Student: I have an antibody Fv designed against UPF0102 protein ENV77_04400 from Hydrogenedentes bacterium. How does it sit on its target?

Target sequence: MNRVFSYIFSILQKIFPFDLKPISRTQDLGRAGELEAERFLKNAGLSIVDRNVRVGKFEIDLIAKDGDEIIFVEVKTRRSDKWGYPEGSVDYKKQKALKKAGRYYFLKHCNQKQTYRFDIIAITCEPTISIEWIKNAF

Starting design: VH: QVQLQESGPGLVKPSETLSLTCTVSGGLDEDDLWTWIRQPPGKGLEWIGYILIDVGAIYNPSLKSRVTISVDTSKSQFSLKLSSVTAADTAVYYCATTRGYGYGDIEVIYVWGHGTTVTVSS VL: DIQMTQSPSSVSASVGDRVTITCRASQGISSWVAWYQQKPGKAPKLLIYAASTLQSGVPSRFSGSGSGTDFTLTISSLQPEDFATYYCQQLFQWLPTFGQGTKVEIK

Predicted complex (target, then binder):
Amino acid sequence: MNRVFSYIFSILQKIFPFDLKPISRTQDLGRAGELEAERFLKNAGLSIVDRNVRVGKFEIDLIAKDGDEIIFVEVKTRRSDKWGYPEGSVDYKKQKALKKAGRYYFLKHCNQKQTYRFDIIAITCEPTISIEWIKNAF
Amino acid sequence: QVQLQESGPGLVKPSETLSLTCTVSGGLDEDDLWTWIRQPPGKGLEWIGYILIDVGAIYNPSLKSRVTISVDTSKSQFSLKLSSVTAADTAVYYCATTRGYGYGDIEVIYVWGHGTTVTVSS
Amino acid sequence: DIQMTQSPSSVSASVGDRVTITCRASQGISSWVAWYQQKPGKAPKLLIYAASTLQSGVPSRFSGSGSGTDFTLTISSLQPEDFATYYCQQLFQWLPTFGQGTKVEIK
């Protein structure tokens, strides 16, 4: 078991002290991935502005900041890419939703001295841990 | 080209709610900001607010407590409600589209409706 | 709030004249200005955005310039159809604010 998967799993055990196997593994993995993505971005020198921001019917996983640039982050965490599933892919509906939510957030909270972009943090746990930061993903 | 037409009562009594509807030919583009602006007699333009479909509205702080903008996509309409009106709310009311241009999200009002005069009077 | 102050309040000019209208922002707004034309009894029409970018279909006699706090709309050769009131608008932050307008009249 690679380090990212074990680390993510250990975080979930601290949050949910019960056996996680009968509980939704996909949901548990997603939450651990968001925590790891946040840590990864902080270590890269970004400030975290907010998490799990509801904007209308949509949700933004993370909002980060690098100087005057606001970065809306979609976090994707999966156990493996056995299906040939492309790392960092976000379907068109999800991209459109994030763009609308990010635009609204920017209009409401920011000004034109600032810019914004959309990034993906993709975490794949098997066969080895990989974390991919796709800047300006869409 | 999209065309916008305001409709609603031209006369509203003080303390009541002003209610206007904008009908949009060709449907409501989900990426546009559907906008209300007003112009009091002999005065300049005042932005009231806009709405992004399925996301929410942004309002002028001076009006925020009294204003609601809503959308009915099935009718290709969006509407304005302004509660507790006074004579100061007498104006020509325009619906409009606000659209992002180029890189950096320049949000400009690019198409305007015809305007409808609303008078607040006893 | 960013206040936009236009001058002059009105100008009288002859067909063919160069007309210049200015707009001053209460703080630096880089180039985030739009200009609108409003003819009597009509809705405003977008002329220029980003201080100097001409909207599609607008005659080339219209031009815009400026950055920071001072912005200018110029009509290089005034035409009879250019009788109107002109408004600047800041695009810098979420609360759009307009100048009070400049009325252009033909002598």

Tutor: All structures and binding effects here are computed, and none is measured. H: and L: mark the heavy and light chains, each numbered sequentially, and residues without a prefix are the target's.

The Fv covers a helix carrying Lys100, Arg103, Tyr104, Leu107 and Lys108. From CDR-H2, H:Val55 and H:Ile58 flank Tyr104, while CDR-H1 and CDR-H3 bring acidic side chains to the target's positive charges. The light chain meets the loop after the helix, with L:Trp32 and L:Phe92 against Gln112. Each variant is compared with the reference, the best design so far.

Student: H:Glu107 in CDR-H3 forms a salt bridge with Arg103 and leans on Leu107. What does H:Glu107→Pro do?

Tutor: It is predicted to improve binding, so this variant becomes the reference. The contacts don't explain why: proline makes no lasting contact, and H:Glu30 loses Lys96 while H:Leu33 loses Arg103. Proline restricts the backbone, so it may steady a useful loop shape.

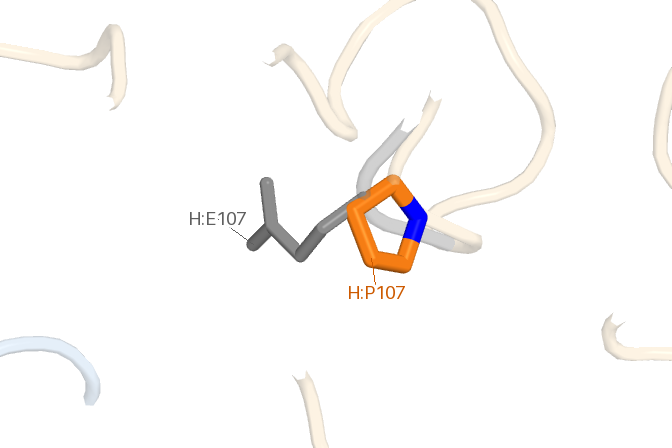
H:Glu107→Pro, with the old binder laid onto the new pose and the old side chain gray, the new one orange and target residues blue, though none is close enough to draw here. The close-ups each come from a single predicted structure, whose polar contacts are dashed; the text counts only contacts that most of the models share.

Student: H:Ile58 lies against Tyr104, Leu107 and Lys108. What about H:Ile58→Thr?

Tutor: The modelled interaction gets much weaker, and H:Ile58 stays. The variant has no reliable placement on the target, so its contacts can't be read. Threonine offers less nonpolar surface and no charge to pair with Lys108, which may contribute.

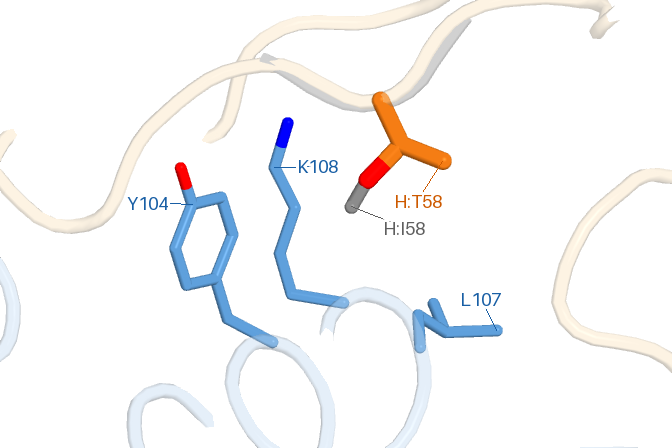
H:Ile58→Thr, with the variant laid onto the earlier design's pose beside Tyr104, Leu107 and Lys108.

Student: H:Gly56, in the same loop, only grazes Tyr104. How does H:Gly56→Val fare?

Tutor: It is expected to reduce affinity sharply and is dropped. Here too the pose is uncertain. Glycine allows backbone angles that a branched residue resists, so valine may distort the CDR-H2 turn or crowd the target.

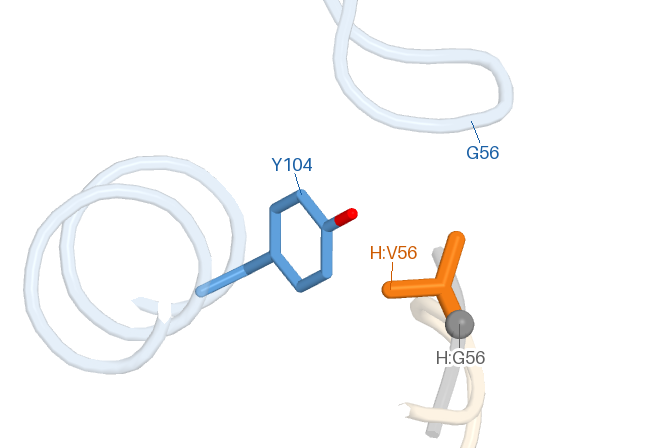
H:Gly56→Val, with the target's Gly56 and Tyr104.

Student: And H:Tyr50→Leu, where the tyrosine just brushes Leu107?

Tutor: Predicted binding is about the same, so the reference stands. Leucine makes no persistent contact with the target, which suggests that the ring's light touch contributes little.

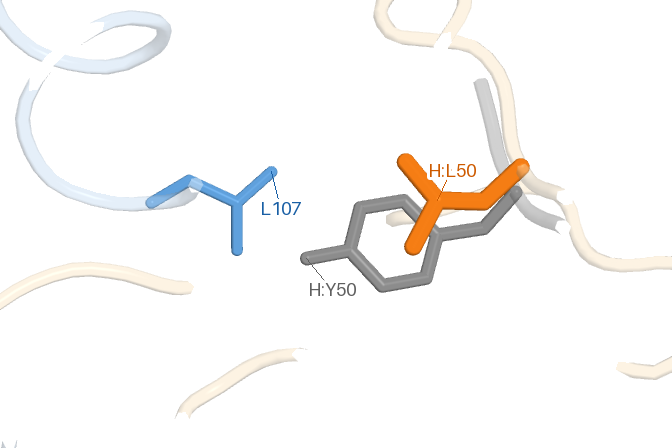
H:Tyr50→Leu near Leu107, with the old binder laid onto the new pose.

Student: What happens with H:Ile58→Leu, at the position touching Tyr104, Leu107 and Lys108?

Tutor: It is expected neither to help nor to hurt, and isoleucine remains. Leucine reaches the same three residues, and H:Glu30 regains its salt bridge with Lys96. A nonpolar side chain of equal size seems to cover this patch equally well.

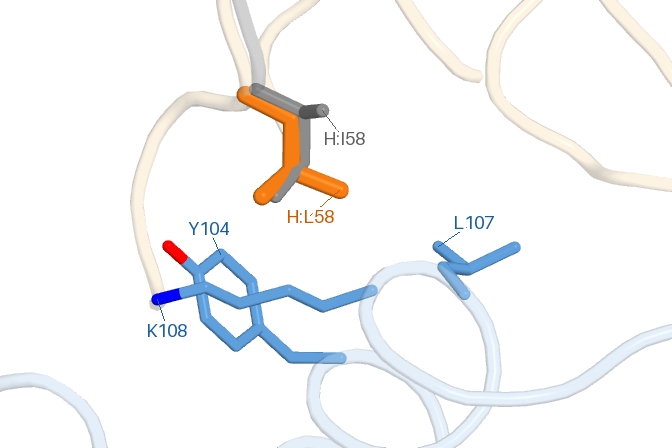
H:Ile58→Leu beside Tyr104, Leu107 and Lys108, with the old binder laid onto the new pose.

Student: In the reference, H:Asp54 rests against Lys57 and Phe58, and makes both a salt bridge and a backbone hydrogen bond with Lys57. What does H:Asp54→Ala change?

Tutor: This replacement is predicted to weaken binding, so aspartate is kept. Alanine preserves the backbone bond and touches both residues, but the salt bridge is gone. That points to the negative charge as the useful feature on this lysine-rich surface.

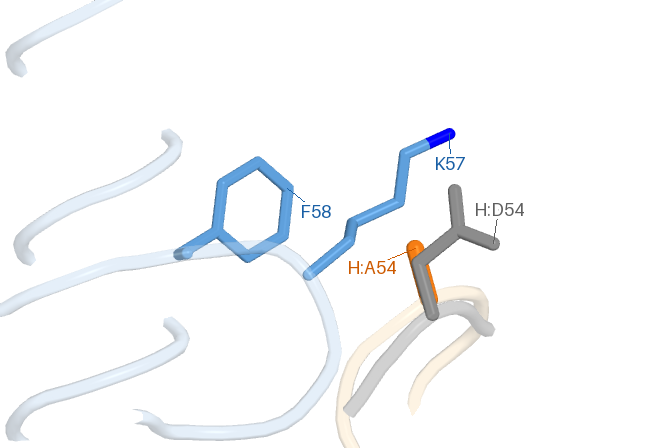
H:Asp54→Ala, with Lys57 and Phe58.

Student: L:Gln93 in CDR-L3 contacts Phe106 and Gln112 and hydrogen-bonds to the backbone of Gln114. What about L:Gln93→His?

Tutor: The modelled interaction is essentially unchanged, and the replacement isn't carried forward. Histidine holds none of those contacts, while H:Glu30 picks up Lys96. The glutamine's particular contacts may be dispensable, or the gain elsewhere may offset them.

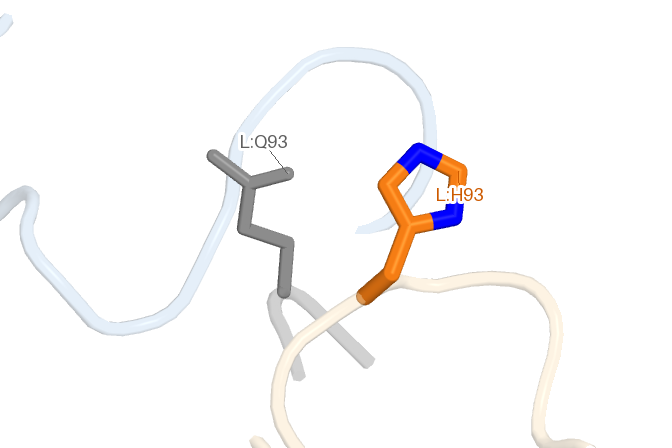
L:Gln93→His, with the old binder laid onto the new pose and no target residue close enough to draw.

Student: H:Val55 nestles among Phe58, Lys100 and Tyr104. How does H:Val55→Asn turn out?

Tutor: It is predicted to impair binding severely, so valine stays. Asparagine touches Tyr104 and the target's Val55, but loses Phe58 and Lys100. New salt bridges, H:Asp31 to Lys100 and H:Asp105 to Lys99, don't compensate. A polar amide probably suits this largely nonpolar niche poorly.

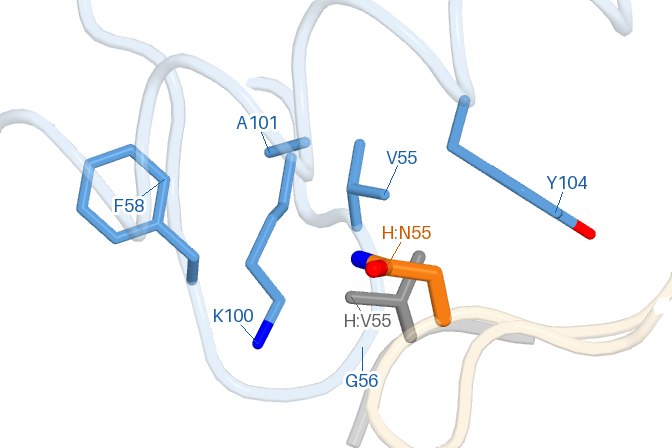
H:Val55→Asn among the target's Val55, Phe58, Lys100 and Tyr104.

Student: Suppose the isoleucine against Tyr104, Leu107 and Lys108 takes on a charge, as in H:Ile58→Asp?

Tutor: Expected affinity hardly moves, and the reference is retained. The pose shifts, and aspartate trades the nonpolar contacts for a salt bridge with Lys108. H:Glu30 also reaches Lys96, and L:Gln93 meets Asn111. This position apparently works through either nonpolar bulk or charge pairing, and threonine may supply too little of either.

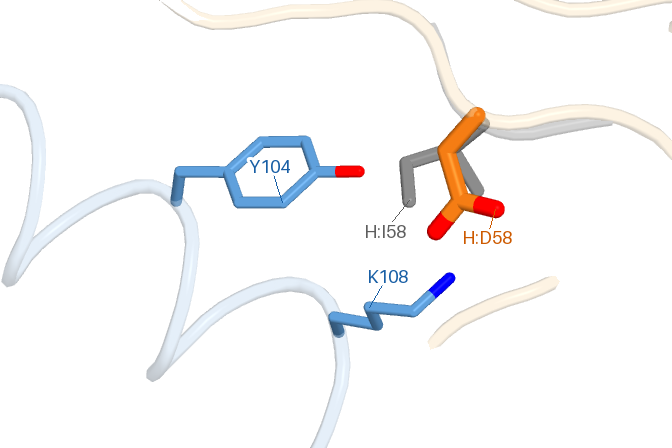
H:Ile58→Asp with Tyr104 and Lys108, the old binder laid onto the new pose.

Student: H:Ile109 in CDR-H3 has no regular contact with the target. What is the effect of H:Ile109→Met?

Tutor: The modelled interaction gets stronger, and this variant, which still carries H:Pro107, is the new reference. Methionine has no regular target contact either, so the contacts give no explanation. Its flexible chain might help CDR-H3 settle within the antibody.

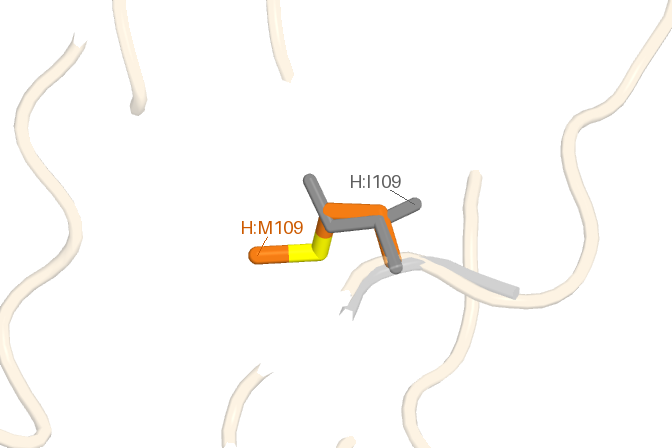
H:Ile109→Met, with the old binder laid onto the new pose and no target residue near enough to draw.

Student: In this reference, H:Val55 touches Lys100 and Tyr104. What about H:Val55→Leu?

Tutor: That is expected to hurt, and it is set aside. Leucine adds contacts with the target's Val55 and Phe58, but the pose shifts. H:Glu30 swaps its Lys100 salt bridge for a backbone hydrogen bond, H:Asp31 leaves Arg103 for Lys96 and Lys100, and H:Leu33 loses Leu107. Taken with asparagine, this suggests the niche favors valine's compact shape as well as its nonpolar character.

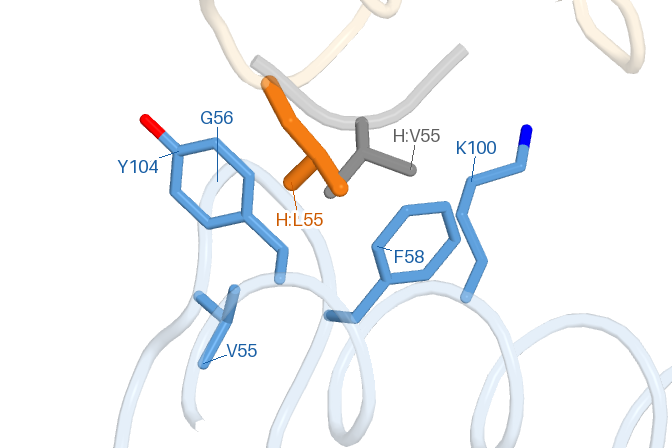
H:Val55→Leu among the target's Val55, Phe58, Lys100 and Tyr104.

Student: L:Gln93 now only skims Cys110 and Asn111. What does L:Gln93→Gly do?

Tutor: Glycine is predicted to weaken binding, so glutamine remains. The glycine still grazes Asn111, and H:Glu30 gains Lys96. However, L:Leu91 loses its backbone hydrogen bond to Gln112, and H:Leu52 comes away from Tyr104 and Leu107. Since histidine is tolerated in the earlier reference, glycine may be loosening CDR-L3 and disturbing neighboring contacts.

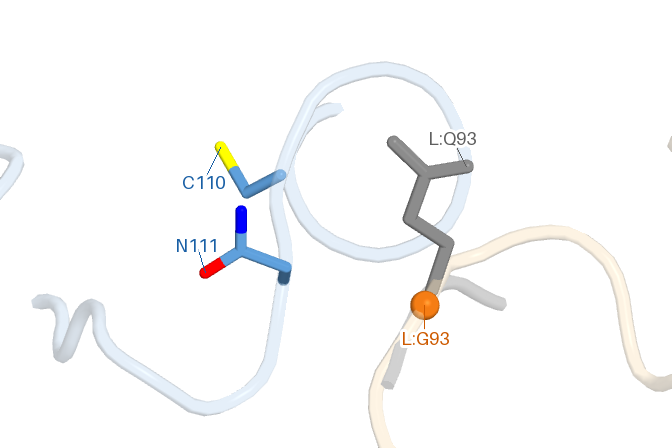
L:Gln93→Gly, with Cys110 and Asn111.

Student: H:Asp105 in CDR-H3 forms a salt bridge with Arg103. How does H:Asp105→Thr compare?

Tutor: There is little difference in predicted binding, and the reference holds. Threonine has no stable target contact, and H:Leu33 loses Leu107. The salt bridge seems to add little, perhaps because water competes well for both charges.

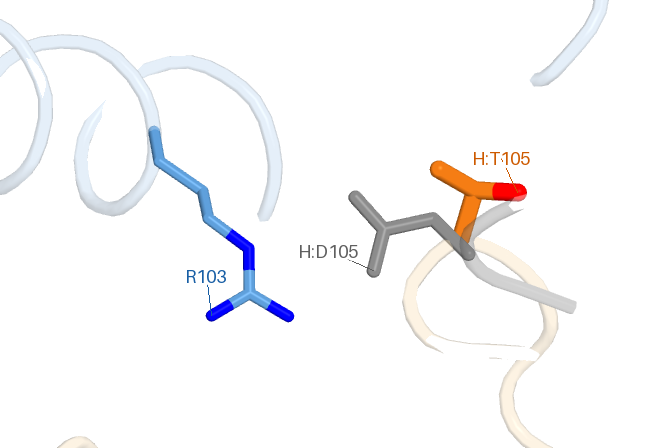
H:Asp105→Thr, with Arg103.

Student: L:Trp32 in CDR-L1 sits against Gln112. What about L:Trp32→Met?

Tutor: Affinity is expected to fall, so tryptophan is kept. Methionine fails to hold Gln112, and the pose shifts. H:Asp31 loses Arg103, H:Leu33 loses Leu107, and H:Glu30 exchanges its Lys100 salt bridge for a backbone hydrogen bond. H:Asp31 gains Lys96 and H:Leu52 gains Lys100. The broad, rigid ring probably braces the target's loop in a way that a slim, flexible chain cannot.

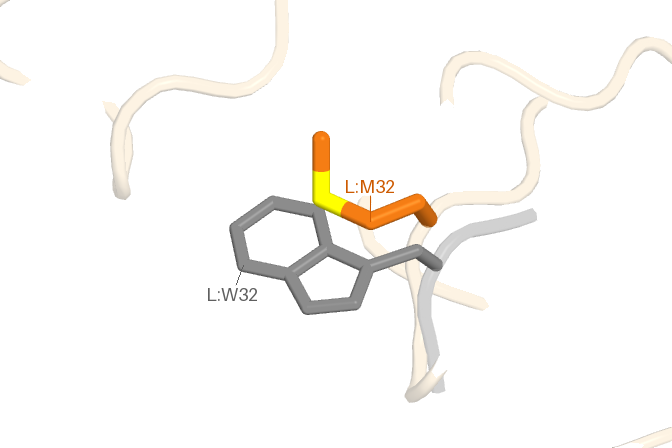
L:Trp32→Met, with the old binder laid onto the new pose and no target residue close enough to draw.

Student: Which design is best overall?

Tutor: The one carrying H:Glu107→Pro and H:Ile109→Met. It is predicted to bind far more strongly than the starting design, and its interface is modelled with confidence.

Final design: VH: QVQLQESGPGLVKPSETLSLTCTVSGGLDEDDLWTWIRQPPGKGLEWIGYILIDVGAIYNPSLKSRVTISVDTSKSQFSLKLSSVTAADTAVYYCATTRGYGYGDIPVMYVWGHGTTVTVSS VL: DIQMTQSPSSVSASVGDRVTITCRASQGISSWVAWYQQKPGKAPKLLIYAASTLQSGVPSRFSGSGSGTDFTLTISSLQPEDFATYYCQQLFQWLPTFGQGTKVEIK

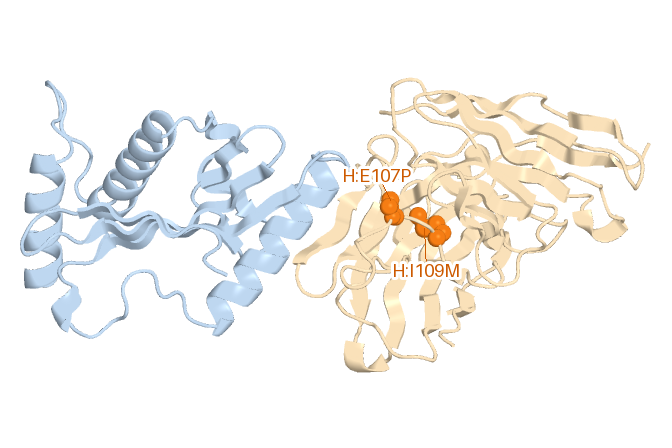
The whole final complex, with the target pale blue, the binder pale orange and the side chains that differ from the start as orange spheres.

Student: So what does this target want from a binder?

Tutor: The predictions favor nonpolar cover for the helix at Tyr104 and Leu107, supplied by H:Leu33, H:Leu52, H:Val55, H:Ile58 and L:Trp94. They prefer compact valine at H:55 and glycine at H:56. H:58 accepts isoleucine, leucine or an aspartate paired with Lys108.

They also favor an acid at H:54, which joins H:Glu30 in pairing with Lys100 in the final design, whereas the charge at H:105 appears optional. Around Gln112, they favor tryptophan at L:32, alongside the backbone hydrogen bonds of L:Leu91 and L:Phe92, though those two positions are untested. Proline at H:107 and methionine at H:109 are expected to help without holding the target directly.

The replacements to avoid are alanine at H:54, asparagine or leucine at H:55, valine at H:56, threonine at H:58, methionine at L:32 and glycine at L:93. Extra salt bridges are no guarantee, since several variants gain them and are still predicted to bind more weakly.